Researcher: The target is an RNA-binding protein from Peptococcus, possibly a single domain of it.

Target sequence: MTVLTKKQIKGLRKMAQTTKGTVQVGKSGVTDGTLINLNEALLAHELVKVTVLKNSTDAIGDIAEALADASEAVLVQVIGRQIVLYKQNPDKPFIELADL

Starting minibinder sequence: PSREERRERVKRIFRGVNEDIKEYLKQDPNLPLRTLERMLLIVENSGVDDELSRELKEELRRRIARARAQQ

The two are predicted to dock like this:
Amino acid sequence: MTVLTKKQIKGLRKMAQTTKGTVQVGKSGVTDGTLINLNEALLAHELVKVTVLKNSTDAIGDIAEALADASEAVLVQVIGRQIVLYKQNPDKPFIELADL
Amino acid sequence: PSREERRERVKRIFRGVNEDIKEYLKQDPNLPLRTLERMLLIVENSGVDDELSRELKEELRRRIARARAQQ
Repeated sequence: MTVLTKKQIKGLRKMAQTTKGTVQVGKSGVTDGTLINLNEALLAHELVKVTVLKNSTDAIGDIAEALADASEAVLVQVIGRQIVLYKQNPDKPFIELADL
Repeated sequence: PSREERRERVKRIFRGVNEDIKEYLKQDPNLPLRTLERMLLIVENSGVDDELSRELKEELRRRIARARAQQ
């Protein structure tokens, strides 16, 4: 698991303002399909924004913890119904942590 | 809620996910290798240590070995 500095997390939060690659959590909550999609998105983009739809019944913090645990990602931010996760691609990193 | 209370709620989420995986494994004996590998990662990282999670890990490992041998 990557340990990020406060500066690195702040940089990732800024980057997340324009980040694409949305994964959704809806009525069914966190499913195996959700987690499979999230892992694919993290490999492709490293920084992923997950939207928890209003019809989801689980608490946002619980969802965020489940997503981070299952994907081995860093929880960068939870704002409203958006969860931002980061996981460095171990083979070909895209985001340069030194540049944050 | 306390950290322990939140952790128990998160474990309930994962128990539901593990039941879904059990059902997929039952429905499709020929799931692709990549899907099986993703499922194993999910079960391993859940932090749930019950009979279902142990059975899923064993079954997933068997299917992964079989799928790799067929490539």

All structures and binding effects here are computed predictions, not measurements. Could V10Y boost the binder's affinity for the target?

Modeller: No, it is predicted to reduce binding sharply. Val10, in the binder's first helix, nestles against the target's Asp62, Glu65 and Ala66. With tyrosine there, no reliable binding pose emerges, which suggests the large ring crowds a closely fitted spot.

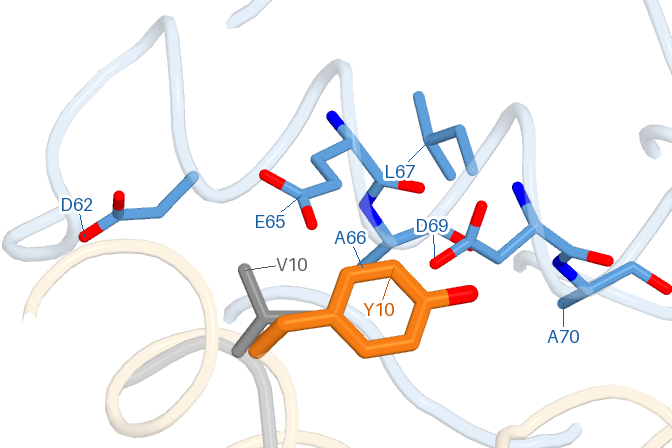
V10Y laid onto the earlier pose near the target's Asp62, Glu65 and Ala66, with the old side chain gray, the new one orange and target residues blue. These views use one predicted model apiece and draw its polar contacts as dashes; a bond that most other predictions lack is treated as absent in the text.

Researcher: Assuming the R6Q variant were built, would it beat the running best?

Modeller: Probably not; it is expected to fall far short. The binder's Arg6, also in the first helix, rests on the target's Gly61 and forms a salt bridge with Asp62. Glutamine leaves the placement of the binder uncertain, perhaps because a neutral side chain cannot replace that charge pairing.

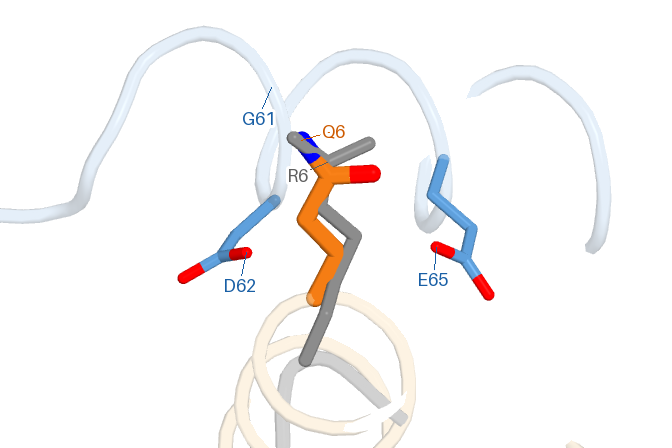
R6Q laid onto the earlier pose beside the target's Gly61, Asp62 and Glu65.

Researcher: Is this binder improved by R34E?

Modeller: It appears not; predicted binding hardly changes. Arg34, in the binder's second helix, makes a salt bridge with the target's Glu40, whereas glutamate keeps no lasting contact. That bridge seems dispensable, and Arg34 stays.

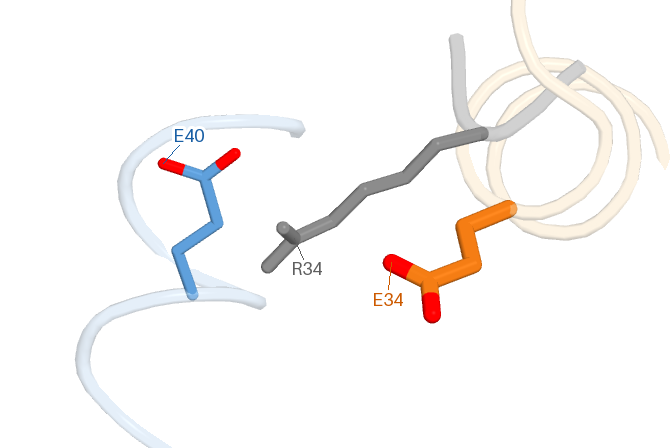
R34E shown with the target's Glu40.

Researcher: How would you rate N45K as a change to binding?

Modeller: Neutral, most likely. Asn45, in the binder's second helix, touches the target's Ala70 and Glu72 and hydrogen-bonds to the Ala70 backbone. Lysine still touches both, but trades the hydrogen bond for a salt bridge with Glu72. The exchange looks even, so asparagine remains.

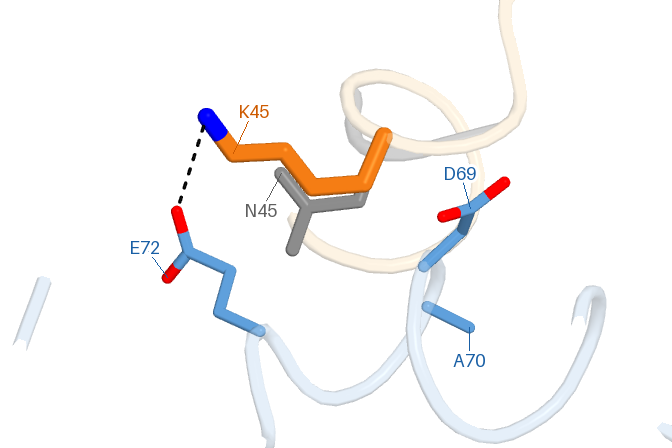
N45K near the target's Asp69, Ala70 and Glu72.

Researcher: Could R7Y strengthen binding?

Modeller: No, the prediction is a large loss. Arg7, in the binder's first helix, forms salt bridges with the target's Glu65 and Asp69. The tyrosine variant has no dependable pose, plausibly because an uncharged ring is a poor partner for those carboxylates.

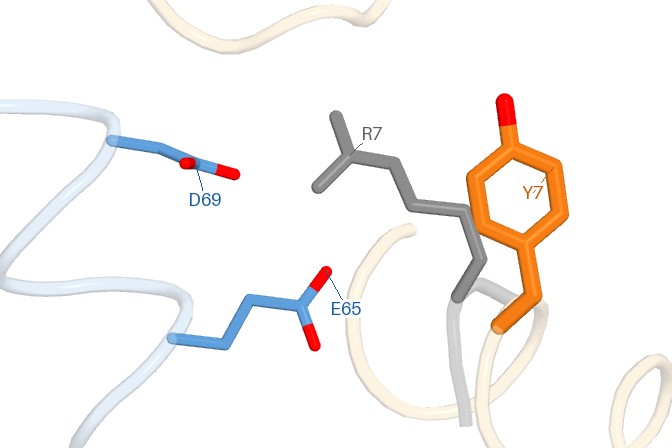
R7Y laid onto the earlier pose beside the target's Glu65 and Asp69.

Researcher: Would an N45H variant outdo the running best?

Modeller: Probably not; its modelled binding is much weaker. Histidine touches and hydrogen-bonds to the target's Glu72, but gives up asparagine's contact with Ala70. Lysine loses the backbone hydrogen bond without penalty, so that bond alone cannot explain the drop. A rigid ring may fit here less well than a flexible chain.

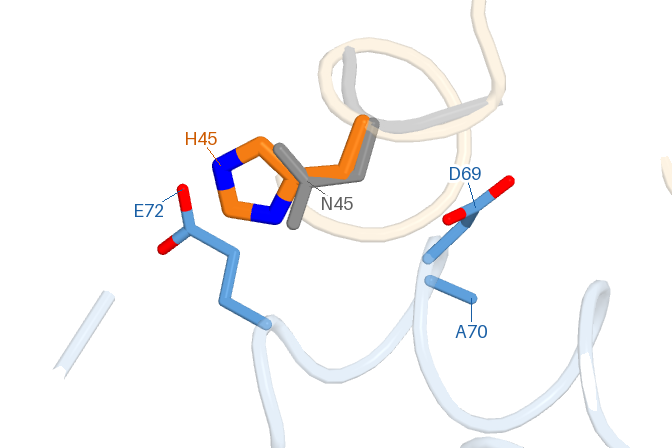
N45H with the target's Asp69, Ala70 and Glu72.

Researcher: Does I13V improve the binder?

Modeller: It appears not; predicted binding worsens greatly. Ile13, in the binder's first helix, lies against the target's Val30, Asp58 and Asp62. Valine is only one carbon smaller, yet no convincing complex is found. The full reach of isoleucine may be needed to fill this space.

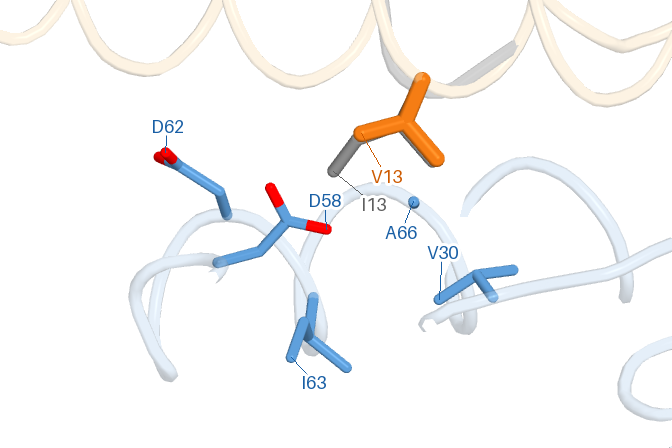
I13V laid onto the earlier pose among the target's Val30, Asp58, Asp62, Ile63 and Ala66.

Researcher: Rate N45Y for its effect on binding.

Modeller: Very harmful, most likely. Where asparagine sits against the target's Ala70 and Glu72, tyrosine yields no trustworthy pose. Together with histidine, this suggests that the position tolerates rings poorly. The starting design is still the running best.

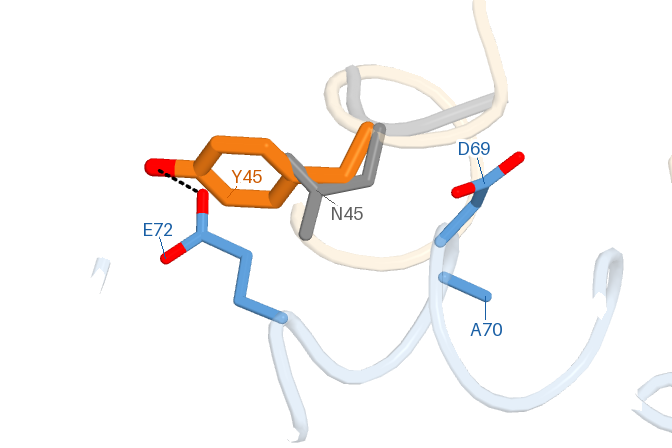
N45Y near the target's Asp69, Ala70 and Glu72.

Researcher: Could Y24R boost affinity?

Modeller: Yes, it likely boosts binding a great deal. Tyr24, in the binder's first helix, merely leans on the target's Asp32, while arginine forms a salt bridge with it. The binder's own Asp20 also lies near Asp32, so a positive charge may ease that repulsion too. This variant becomes the running best.

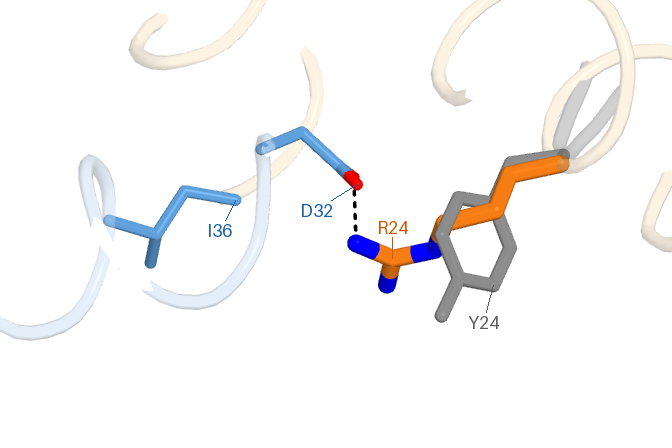
Y24R beside the target's Asp32 and Ile36.

Researcher: If R38I were added, would the variant beat the running best?

Modeller: Most likely, yes, and by a wide margin. In the running best, Arg38 on the second helix touches the target's Asn39 and pairs with Glu40. Isoleucine drops the salt bridge, keeps Asn39 and adds the target's nonpolar Ile36.

Elsewhere, the binder's Asp20 now meets the target's Asp32, its Met39 meets Ile36, and its Leu41 meets Ser71. A compact hydrophobic side chain seems to let the surfaces settle closer together. R38I is carried forward with Y24R.

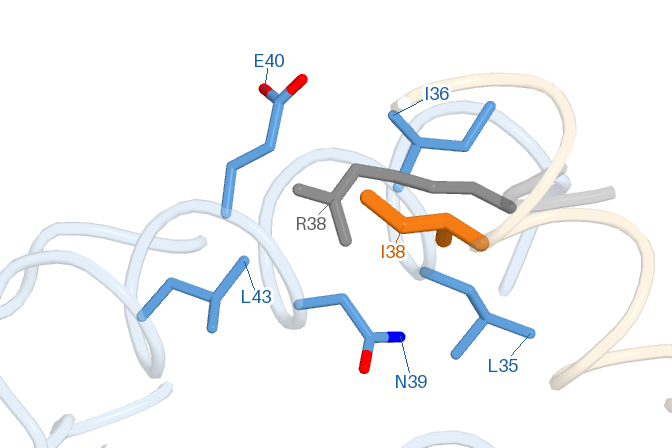
R38I among the target's Leu35, Ile36, Asn39, Glu40 and Leu43.

Researcher: Is the binder any better with R9A?

Modeller: It appears not; computed binding stays about level. Arg9, in the binder's first helix, touches the target's Asp62 and forms a salt bridge with it. Alanine keeps the touch without the bridge, and the binder's Arg6 comes to rest on Asp62, perhaps compensating. Arg9 is retained.

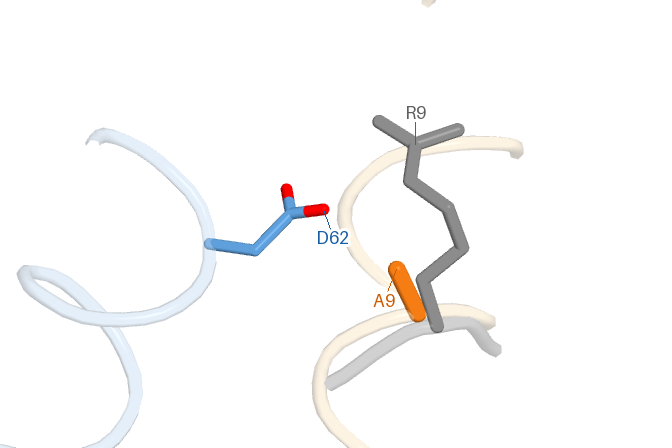
R9A next to the target's Asp62.

Researcher: What is your rating of M39S?

Modeller: Neutral, most likely. Met39, in the binder's second helix, lies on the target's Ile36, which the smaller serine only grazes. The methionine contact therefore seems to contribute little, and the running best is unchanged.

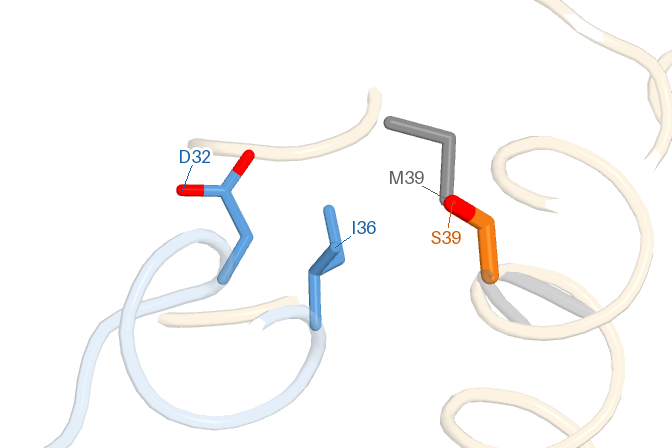
M39S near the target's Asp32 and Ile36.

Researcher: Could R9E tighten binding?

Modeller: No, binding likely stays level. Glutamate replaces the salt bridge to the target's Asp62 with a nearby like charge, while the binder's Arg12 gains a bridge to the target's Asp58. That may offset the repulsion, although alanine already suggests that charge matters little at position 9. The change is not kept.

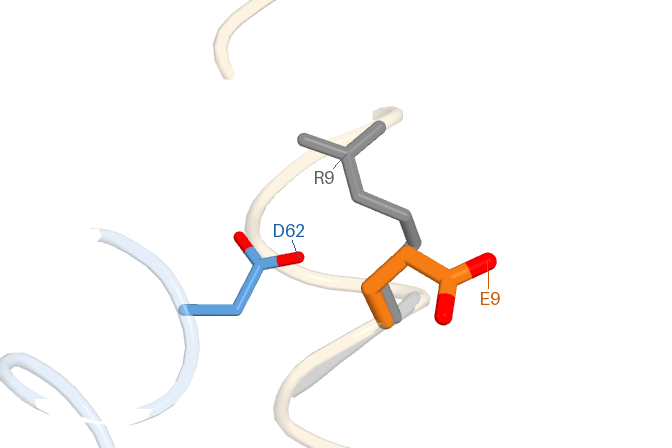
R9E next to the target's Asp62.

Researcher: Would an E19P variant bind better than the running best?

Modeller: Probably not; it is predicted to fall short. Neither glutamate nor proline at this first-helix position stays in contact with the target. However, the binder's Val17 loses the target's Val30, and its Arg24 picks up Ile36. Proline lacks the backbone NH that a helix uses for hydrogen bonding, so it may distort the helix and shift those residues.

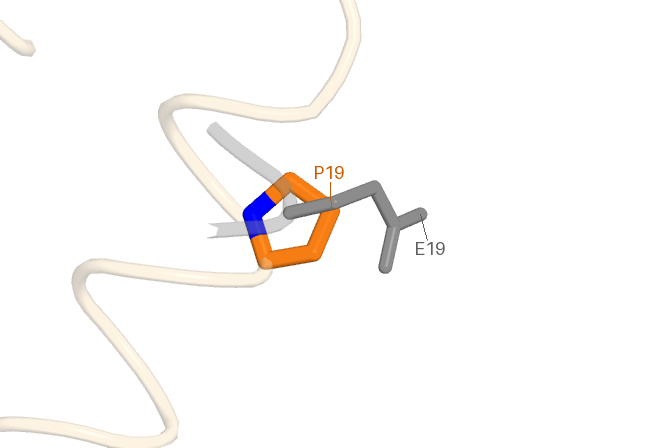
E19P, with no target residue close enough to be drawn.

Researcher: Is R24K an improvement?

Modeller: It appears not; predicted affinity is much the same. Lysine preserves the salt bridge that the binder's Arg24 makes with the target's Asp32. This suggests that the positive charge is what counts, more than arginine's particular shape. Arg24 stays.

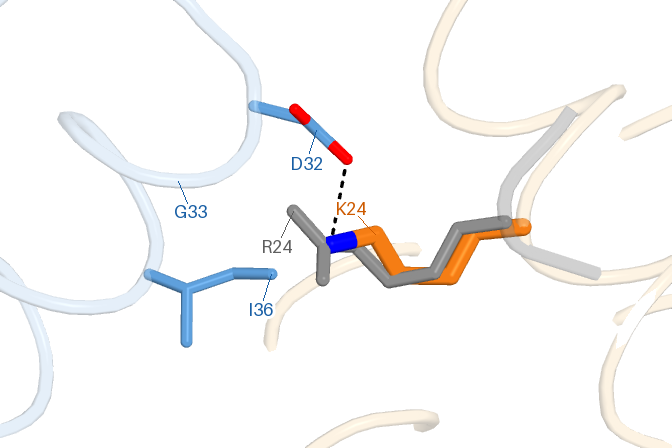
R24K beside the target's Asp32, Gly33 and Ile36.

Researcher: How does V10I rate?

Modeller: Neutral, most likely. Like valine, isoleucine sits against the target's Asp62, Glu65 and Ala66, and the binder's Arg6 gains a salt bridge with Glu65. There seems to be room for an extra carbon but no clear reward, so Val10 remains.

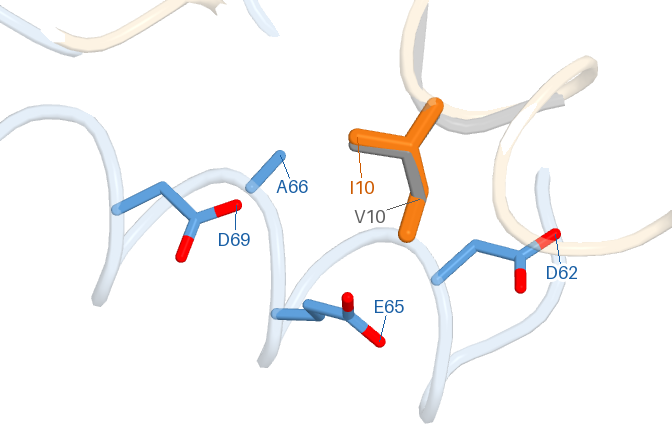
V10I against the target's Asp62, Glu65, Ala66 and Asp69.

Researcher: Could I38F raise affinity?

Modeller: No, it is expected to stay about the same. The binder's Ile38 touches the target's Ile36 and Asn39, whereas phenylalanine touches Asn39 and Glu40. Since it does as well without Ile36, the advantage over arginine may come from having a hydrophobic side chain here rather than from that specific contact. Ile38 is kept.

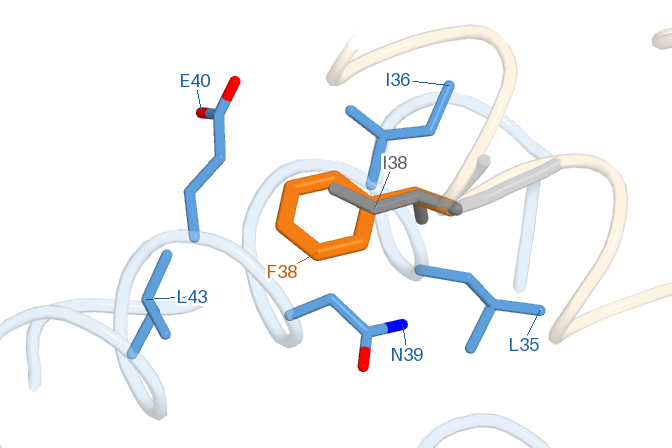
I38F among the target's Leu35, Ile36, Asn39, Glu40 and Leu43.

Researcher: Assuming V10Y were built on the running best, with Y24R+R38I in place, would it come out ahead?

Modeller: Probably not; its predicted binding is weaker. This time a pose holds. Tyrosine keeps valine's contacts with the target's Glu65 and Ala66, loses Asp62, and reaches Asp69 with a hydrogen bond. Meanwhile the binder's Ile13 loses the target's Asp58, and its Phe14 loses Asp69. The ring appears to displace its neighbours, costing more than the hydrogen bond returns.

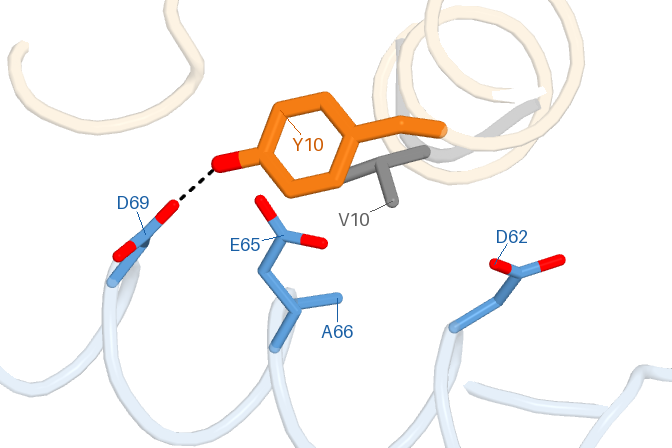
V10Y against the target's Asp62, Glu65, Ala66 and Asp69.

Researcher: Which design is best overall?

Modeller: The starting design with Y24R+R38I. It is predicted to bind far better than the start, and its modelled interface is confident.

Final sequence: PSREERRERVKRIFRGVNEDIKERLKQDPNLPLRTLEIMLLIVENSGVDDELSRELKEELRRRIARARAQQ

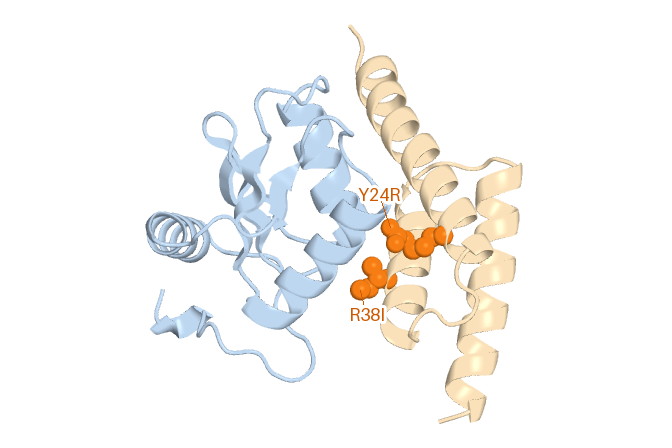
The whole final complex, with the target pale blue, the binder pale orange and the side chains that differ from the start as orange spheres.

Researcher: What does this target want from a binder?

Modeller: The predictions favor well-fitted hydrophobic side chains flanked by selected positive charges. On the binder's first helix, Val10, Ile13, Phe14 and Val17 cover the target around Val30, Leu35, Ala66 and Ala70. Position 10 suits valine or isoleucine, and position 13 prefers isoleucine to valine. Phe14 and Val17 are never varied, so their importance rests on contacts alone.

Arginine or lysine is favored at binder position 24, facing the target's Asp32. Arg6 and Arg7 look worth keeping because replacing either is very costly in the starting design, although neither shows a steady contact in the final model.

On the second helix, the predictions favor isoleucine or phenylalanine at position 38, by the target's Asn39, with the binder's Leu41 and Ile42 adding contacts. Position 45 takes asparagine or lysine near the target's Glu72, which is Asn45's hydrogen-bond partner in the final model. Binder positions 9, 34 and 39 tolerate the changes tried, so not every salt bridge or contact needs preserving.

The predictions argue against tyrosine at binder positions 7 and 10, glutamine at 6, valine at 13, histidine or tyrosine at 45, and proline within the first helix at 19.